Q: The target is phosphoglycolate phosphatase from Betaproteobacteria.

Target sequence: MSNLNITSTDKPRRRRTRYWRTRHAQTGAQHALRQPVWLFDLDNTLHNASRHAFPVIDAAMAAHVAQALGLDAAAAKALCMDYWDRYGATLSGLIRHHPHIRPQDFLHATHPLAELTAHVYPMRGLQRTLARLPGRKILFTNGPHHYGAALAEALGIARYFEAIHGIDDGGYIPKPQTQAFLRLLKRFRLNPRRCVMVEDSLANLETARKLGMRTVWLRPGWHGHGAVDVGVRELKGVATVWRNR

Starting minibinder sequence: MMEELKEIDEKVKKGDLSFEELEEIIEELKYSGKYKGDMTPEEKKLFRKLVRAHLKAALEKQAEDS

Modelled complex:
Amino acid sequence: MSNLNITSTDKPRRRRTRYWRTRHAQTGAQHALRQPVWLFDLDNTLHNASRHAFPVIDAAMAAHVAQALGLDAAAAKALCMDYWDRYGATLSGLIRHHPHIRPQDFLHATHPLAELTAHVYPMRGLQRTLARLPGRKILFTNGPHHYGAALAEALGIARYFEAIHGIDDGGYIPKPQTQAFLRLLKRFRLNPRRCVMVEDSLANLETARKLGMRTVWLRPGWHGHGAVDVGVRELKGVATVWRNR
Amino acid sequence: MMEELKEIDEKVKKGDLSFEELEEIIEELKYSGKYKGDMTPEEKKLFRKLVRAHLKAALEKQAEDS
């Protein structure tokens, strides 16, 4: 087990282990971010998407693909998994290989809002963390805009975000592709050096860091990674890091 | 995770996993919060191999049923 147990010989870490910093991030980085732009991932960063939302979305994706391509249920599901693996998103494969499938029709059919918002699972400390963080906040999600908006409303956090940047706002190009980030930066006229990316995905953080953003990794265990400036176990750790800057 | 993926790959090679078992394993890895981006390059290679095997089996089954 990796761990977060932290070199393992030092036991009183629990009292101070809401966050950690990599060695390269321990110099004056916080001064550069006095008025940051926070880029927040949605799924599995602000809420637990894996518990309900992803199963609903994945089932709807398989159903849409089965109907559109004349596949049985098992083949449609397998194709969705293959495209997700190969291209980073099922939709990316559909756009590449099946041009008759309209992306907006797919996104609306696969993100049924009534079902998705019926059971939402906010990450611990969500409201308090967002309320304490200064600066601008933008949702940056590989999901569609309408889903991001509905989830933010259902989670009670819409008021903290000035904008939502969904997959359909960025030309259907998913993170971690560099172009997804460049389109967001252009849309909002952002300097990446003023941005802080909060994410659960190392691949997305690698791209963010290459572009000059500060990176915060939300994960259950502790260990360093070169793409990560700050690691937090829970969202409240983000506010603690900012407070202790 | 590498050890888990190697074990699954060996079971696939031996025919010790049903189609449904392989599908469930792929879904569990997807839903666990371990996105492909968190995998090492070697883990990604093995995972891709499993996903490709799953698709191949699904398409062969549909072709036989038609």
């Amino acid at each position: 087990m990796s761990n977060l147990n932290i070199t393992s010989t030092d036991k009183p870490r629990r009292r101070r282990t809401r966050y950690w910093r990599t060695r390269h991030a321990q110099t004056g980085a916080q001064h550069a971010l006095r008025q940051p732009v926070w880029l927040f991932d949605l799924d599995n960063t602000l809420h637990n998407a894996s518990r309900h939302a992803f199963p609903v979305i994945d089932a709807a994706m398989a159903a849409h693909v089965a109907q559109a391509l004349g596949l049985d249920a098992a083949a449609a599901k397998a194709l969705c998994m293959d495209y997700w693996d190969r291209y980073g998103a099922t939709l990316s494969g559909l756009i590449r290989h099946h041009p008759h499938i309209r992306p907006q029709d797919f996104l609306h059919a696969t993100h049924p809002l009534a079902e998705l918002t019926a059971h939402v699972y906010p990450m611990r400390g969500l409201q308090r963390t967002l309320a304490r963080l200064p600066g601008r906040k933008i949702l940056f999600t590989n999901g569609p805009h309408h889903y991001g908006a509905a989830l933010a409303e259902a989670l009670g956090i819409a008021r903290y975000f000035e904008a939502i940047h969904g997959i359909d706002d960025g030309g259907y190009i998913p993170k971690p592709q560099t172009q997804a980030f460049l389109r967001l930066l252009k849309r909002f006229r952002l300097n990446p050096r003023r941005c802080v990316m909060v994410e659960d995905s190392l691949a997305n953080l690698e791209t963010a860091r290459k572009l000059g953003m500060r990176t915060v990794w939300l994960r259950p265990g502790w260990h360093g990674h070169g793409a990560v400036d700050v690691g937090v176990r829970e969202l409240k750790g983000v506010a603690t890091v900012w407070r202790n800057r | 995770m590498m050890e888990e993926l190697k074990e699954i790959d060996e079971k696939v090679k031996k025919g010790d996993l049903s189609f449904e078992e392989l599908e469930e394993i792929i879904e569990e890895l997807k839903y666990s919060g371990k996105y492909k981006g968190d995998m090492t390059p070697e883990e990604k290679k093995l995972f891709r191999k499993l996903v490709r095997a799953h698709l191949k089996a699904a398409l062969e089954k549909q072709a036989e049923d038609s």

A: Every structure and binding effect discussed here is computed rather than measured.

Q: What would you expect the binder replacements K30->W and R52->E to do to binding strength?

A: Probably nothing, so the starting design stays. In helix 2, binder K30 forms a salt bridge with target D58 and rests on W84. Tryptophan gives up the bridge but lies against target M81 and W84. In helix 3, R52->E removes a positive charge near target R86, while binder R48 comes near R86 and gains a bridge to target D82. Gains and losses may cancel.

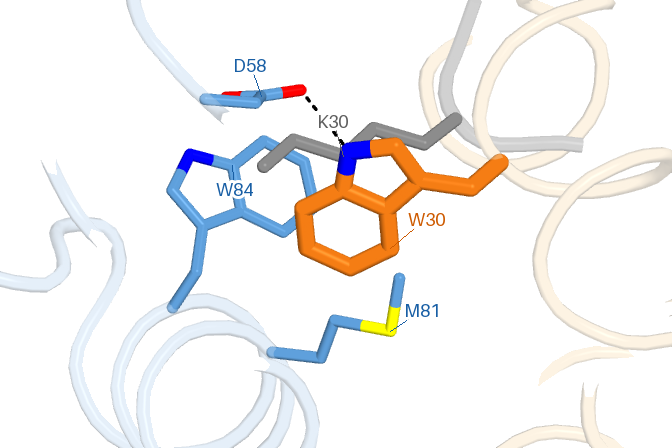
Binder K30->W beside target D58, M81 and W84, with the old side chain gray, the new one orange and target residues blue. These views use one predicted model apiece and draw its polar contacts as dashes; only those that persist from model to model count as bonds in the text.

Q: Is the L55->E variant predicted to improve on the best design so far?

A: No, it is a large step backward. Binder L55, in helix 3, nestles against target A78, L79 and D82. With glutamate, the binder cannot be placed reliably. A negative charge probably suits neither the nonpolar patch nor the neighboring aspartate.

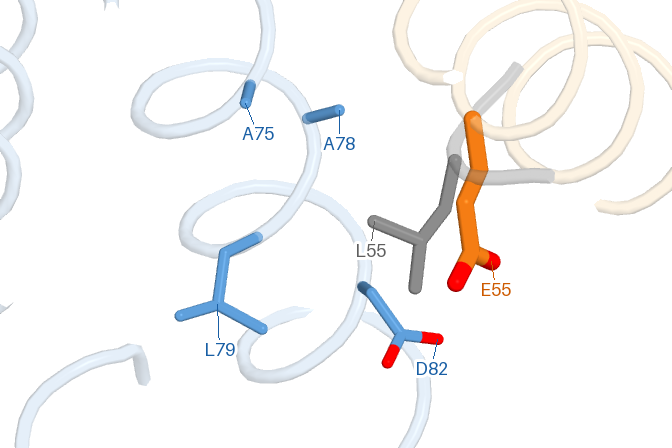
Binder L55->E with target A75, A78, L79 and D82.

Q: How do D38->M and L55->W alter the interaction with the target?

A: The predicted interaction is greatly diminished, and no dependable arrangement emerges. Binder D38, in a loop, has no regular partner to lose. Tryptophan may be too bulky for leucine's place against target A78, L79 and D82, though this variant cannot separate the two replacements.

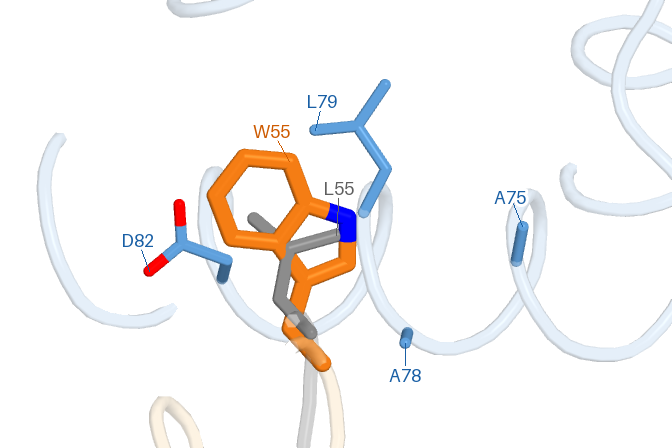
Binder L55->W with target A75, A78, L79 and D82.

Q: What would you expect L55->D to do to binding?

A: Probably weaken it severely. Again the binder's position is uncertain. Aspartate is close to leucine in size, which suggests that the patch at target A78, L79 and D82 needs nonpolar character as well as a good fit.

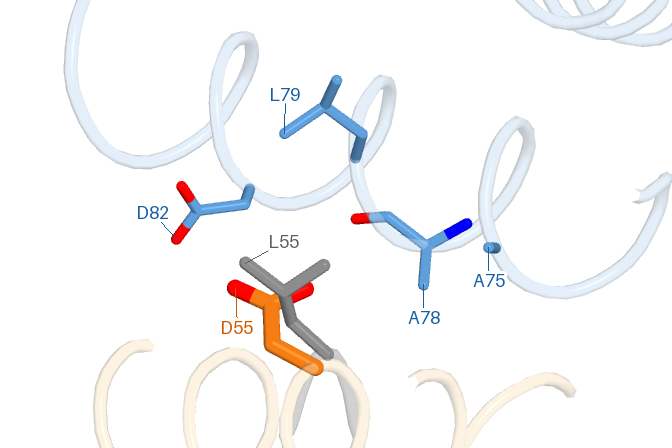
Binder L55->D, laid onto the earlier design's pose, with target A75, A78, L79 and D82.

Q: Is the variant with F19->K and E23->M a predicted improvement?

A: No, it falls far behind. In helix 2, binder F19 touches target A74, and binder E23 lies against target K77 in a salt bridge. The variant has no trustworthy placement. Removing an acid and adding a lysine near that positive target residue could be unfavorable, as could losing the ring.

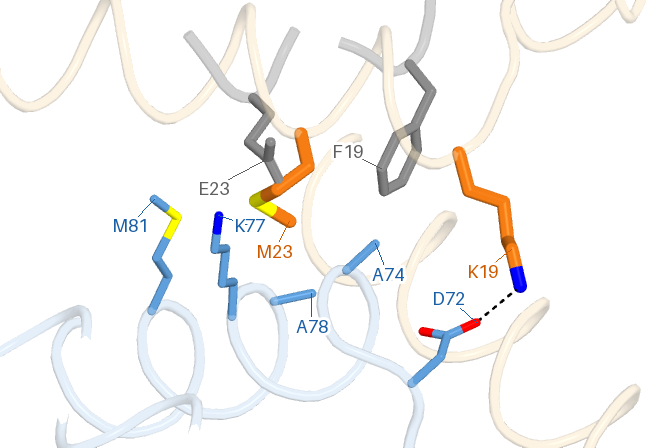
Binder F19->K and E23->M with target D72, A74, K77, A78 and M81.

Q: How does E23->V alone alter the interaction?

A: The computed interaction is sharply diminished. Valine only grazes target K77 and cannot pair with its charge. Binder Y31 also loses its hydrogen bond to the target S50 backbone and its packing against D58. Glutamate's charge and reach both seem useful here.

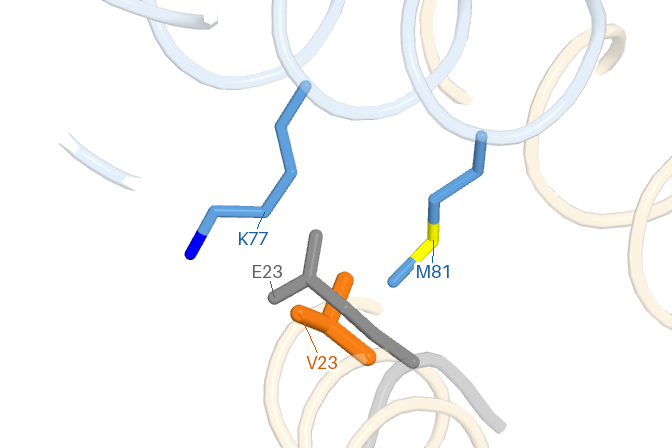
Binder E23->V with target K77 and M81.

Q: What would you expect I26->F and Y31->N to do to binding?

A: Probably very little. Both sit in helix 2. Binder I26 packs against target M81, which phenylalanine merely brushes. Binder Y31 lies on target F54, P55 and D58, hydrogen bonding to D58 and the S50 backbone, whereas asparagine hardly reaches S50 and D58. Binder E27 also loses its bridge to target K77. The contacts do not explain why these losses are tolerated.

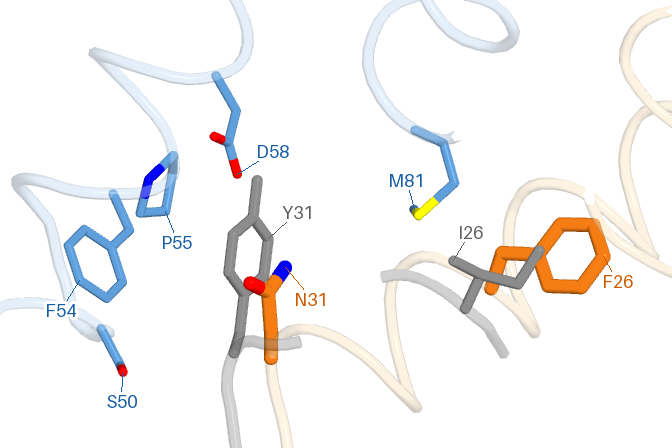
Binder I26->F and Y31->N with target S50, F54, P55, D58 and M81.

Q: Are H54->Y and A58->Y predicted to improve the design?

A: No, they are a major setback, with no reliable placement, so the starting design still stands. In helix 3, binder H54 meets target A78 and binder A58 meets target A75. Helices can approach closely at alanines, perhaps leaving too little room for one or both tyrosines.

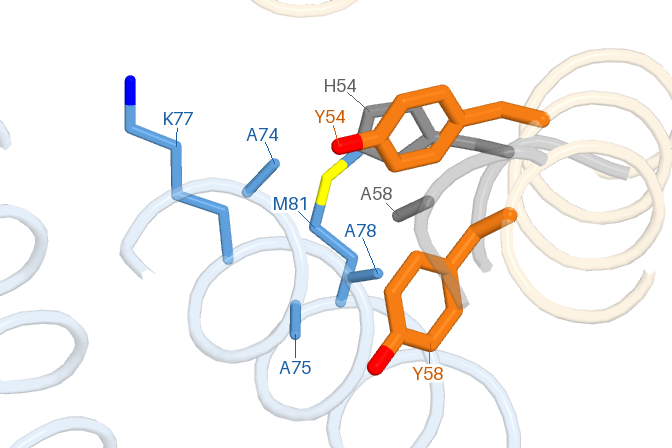
Binder H54->Y and A58->Y with target A74, A75, K77, A78 and M81.

Q: How does I26->L alter the interaction?

A: The predicted interaction is enhanced, making this the best design so far. The contacts offer no clear reason. Leucine touches target M81 more lightly than isoleucine, binder E27 stops packing against target K77, and binder Y31 loses contact with target S50 and P55. Leucine generally favors helices more than isoleucine does, so it may support helix 2. Binder L26 is carried forward.

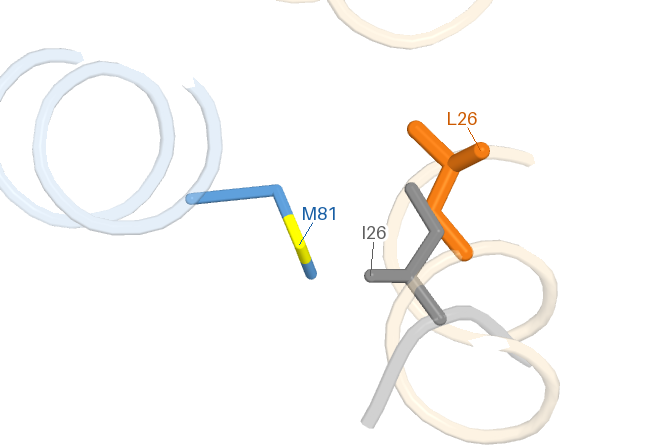
Binder I26->L with target M81.

Q: What would you expect Y31->M and Y35->N to do to binding?

A: Probably weaken it. Binder Y31 rests on target F54 and hydrogen bonds to D58, and methionine keeps neither contact. Binder loop position 35 has no consistent partner before or after. The binder shifts, and its R48 loses a hydrogen bond to the target D85 backbone. Losing the ring at 31 may contribute, but the earlier asparagine variant tolerates that, so the loop replacement may matter too.

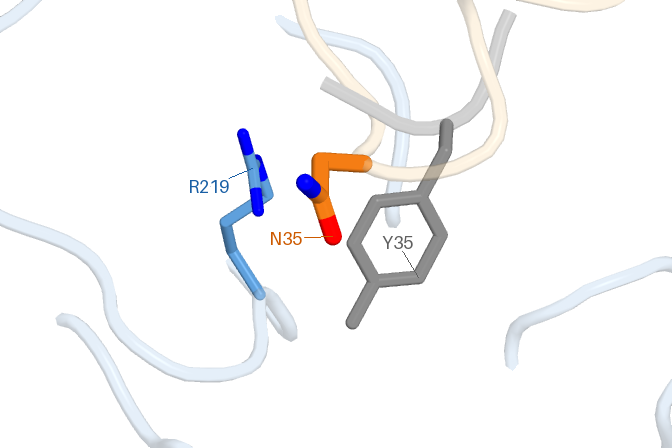
Binder Y35->N with target R219, the old binder laid onto the new pose.

Q: Is the variant with E27->W and A58->T a predicted improvement?

A: No, it is roughly equal and is not kept. In helix 2, binder position 27 trades a salt bridge with target K77 for packing against D58, K77 and M81. Threonine at binder position 58 extends alanine's contact with target A75 to A74 and A78. The added packing may only offset the lost charge pair.

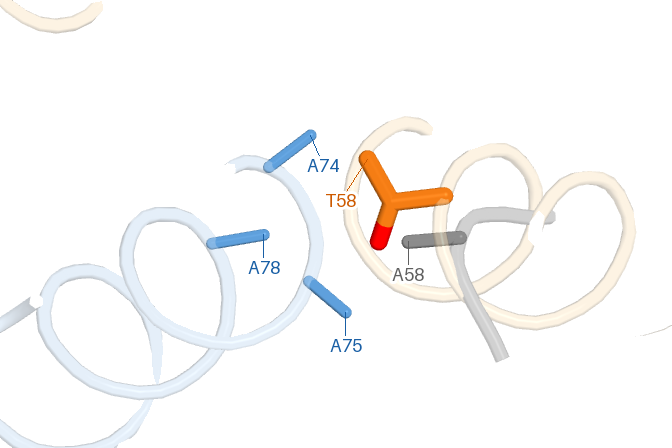
Binder A58->T with target A74, A75 and A78.

Q: How do E27->Y and Y31->W alter the interaction?

A: The modelled interaction is enhanced, and both join L26 in the best design so far. In place of glutamate's salt bridge, binder Y27 lies against target D58, K77 and M81 and hydrogen bonds to the K77 backbone. Binder W31 keeps tyrosine's contact with target F54 and hydrogen bond to D58, adding packing on P55 and D58 and a bond to the S50 backbone. Broad rings with polar groups plausibly suit this mixed surface, though neither replacement can take the credit alone.

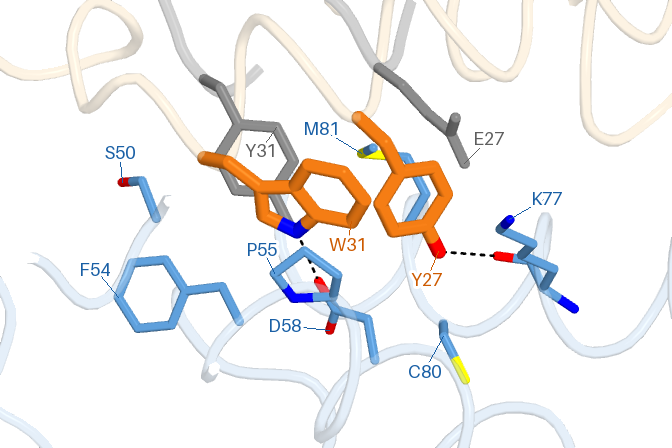
Binder E27->Y and Y31->W with target S50, F54, P55, D58, K77 and M81.

Q: What would you expect K30->R and Y35->Q to do to binding?

A: Probably weaken it. Arginine keeps lysine's contacts with target M81 and W84 but loses the bridge to D58. Binder Y35 now rests on target W84, whereas glutamine only skims target D200 and S201. The binder shifts, bringing its K36 onto target W84 and its W31 off target P55. Either replacement could be responsible.

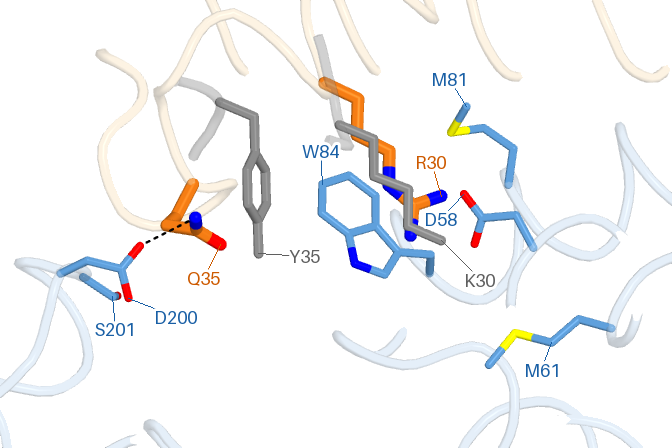
Binder K30->R and Y35->Q with target D58, M81, W84, D200 and S201.

Q: Is K30->R with L59->A predicted to beat the best design so far?

A: No, it is a step backward. Here arginine retains the bridge to target D58 and the packing on M81 and W84. Shortening binder L59, in helix 3, removes a faint contact with target A75, and binder A58 loses that partner too. This end of the helix may loosen, though arginine could also contribute.

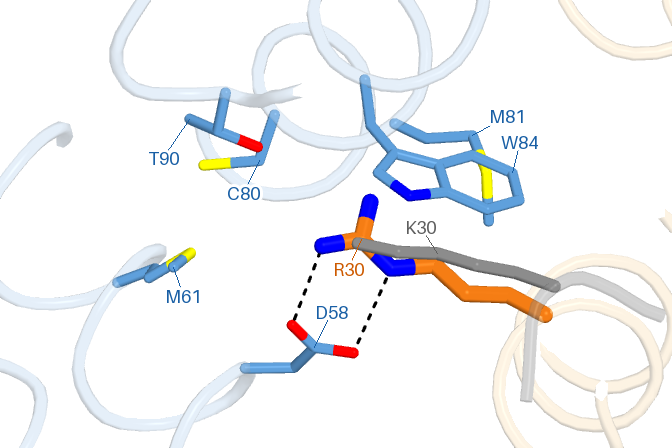
Binder K30->R with target D58, M61, C80, M81, W84 and T90.

Q: How does Y27->R alter the interaction?

A: The predicted interaction is diminished. Tyrosine's packing on target D58, K77 and M81 and its backbone hydrogen bond give way to a glancing touch on M81. Binder E23 also loses its bridge to target K77, although binder R52 gains one to target D82. A flexible positive side chain beside the target's lysine seems a poor substitute for the ring.

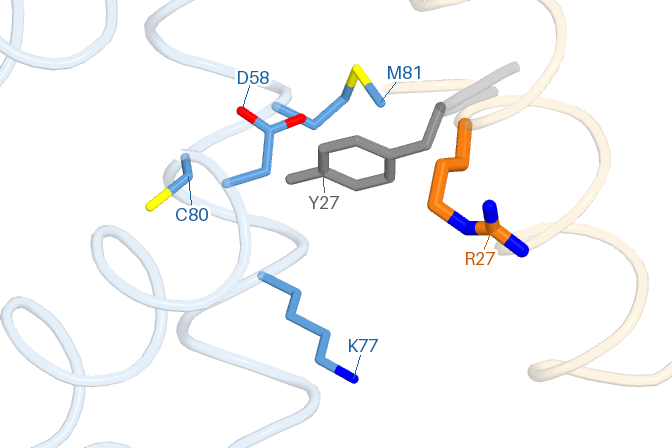
Binder Y27->R with target D58, K77, C80 and M81.

Q: What would you expect G37->D and F47->Y to do to binding?

A: Probably weaken it greatly. Binder G37, in the loop, scarcely meets target L202, while aspartate packs there and bonds to its backbone. In helix 3, binder F47 lies on target W84 and D85, but tyrosine keeps only D85. The binder shifts, separating its E23 from target K77 and its Y27 from target D58. Lost loop flexibility or the added hydroxyl could be the cause.

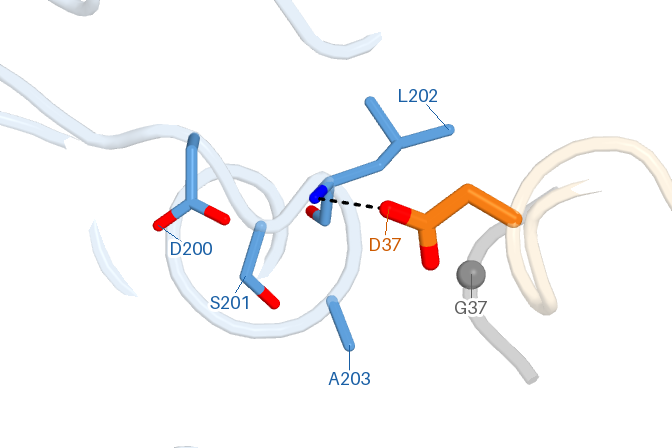
Binder G37->D with target D200, S201, L202 and A203.

Q: Is K30->R alone a predicted improvement?

A: No, it is much worse. Arginine keeps the bridge to target D58 and contact with M81 but leaves W84. Neighboring binder W31 loses its packing on target P55 and D58 and its hydrogen bond to D58. Arginine's larger charged end may disturb this cluster, although the contacts lost differ among the variants carrying it.

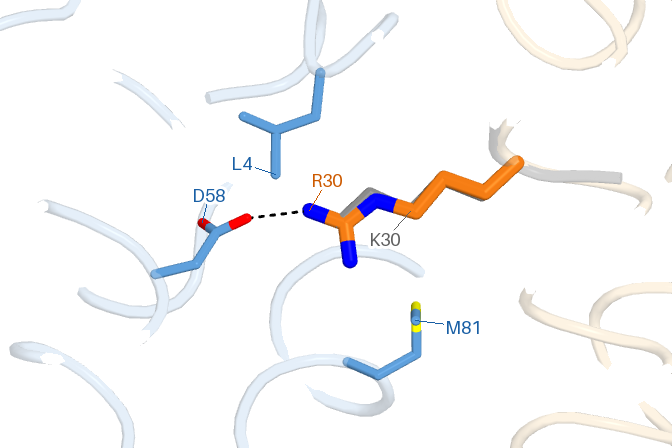
Binder K30->R with target L4, D58 and M81, the old binder laid onto the new pose.

Q: Which design is best overall?

A: The one carrying I26->L, E27->Y and Y31->W. It is predicted to bind better than the start, and its interface is modelled with confidence.

Final sequence: MMEELKEIDEKVKKGDLSFEELEEILYELKWSGKYKGDMTPEEKKLFRKLVRAHLKAALEKQAEDS

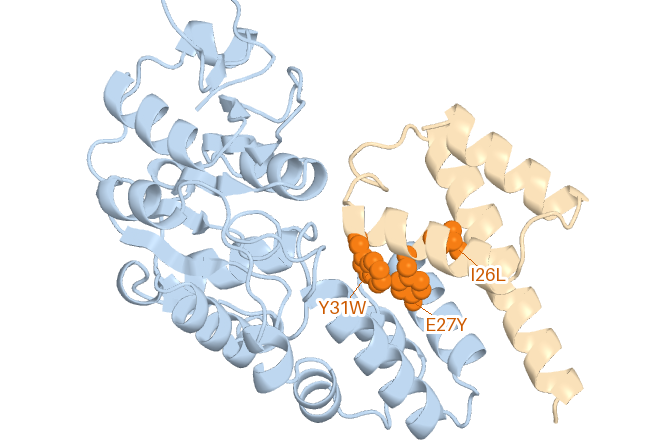
The whole final complex, with the target pale blue, the binder pale orange and the changed binder side chains L26, Y27 and W31 as orange spheres.

Q: What does this target want from a binder?

A: On binder helix 2, the predictions favor the hydrogen-bonding aromatic pair Y27 and W31, spanning target S50, F54, P55, D58, K77 and M81. They also favor glutamate at 23 to pair with target K77, leucine at 26 despite its slight contact, and lysine over arginine at 30, beside target D58 and W84.

On binder helix 3, they favor leucine at 55 against target A78, L79 and D82. Binder R48 bridges to target D85, and binder V51 packs against target M81 and D82, though neither is varied. Keeping binder F19, Y35, G37, F47, H54 and a small residue at 58 looks prudent, but that evidence comes from paired replacements.

In the binder, the predictions argue against acids at 55, valine at 23, arginine at 27 or 30, and, less certainly, bulkier rings where helix 3 meets the target's alanines.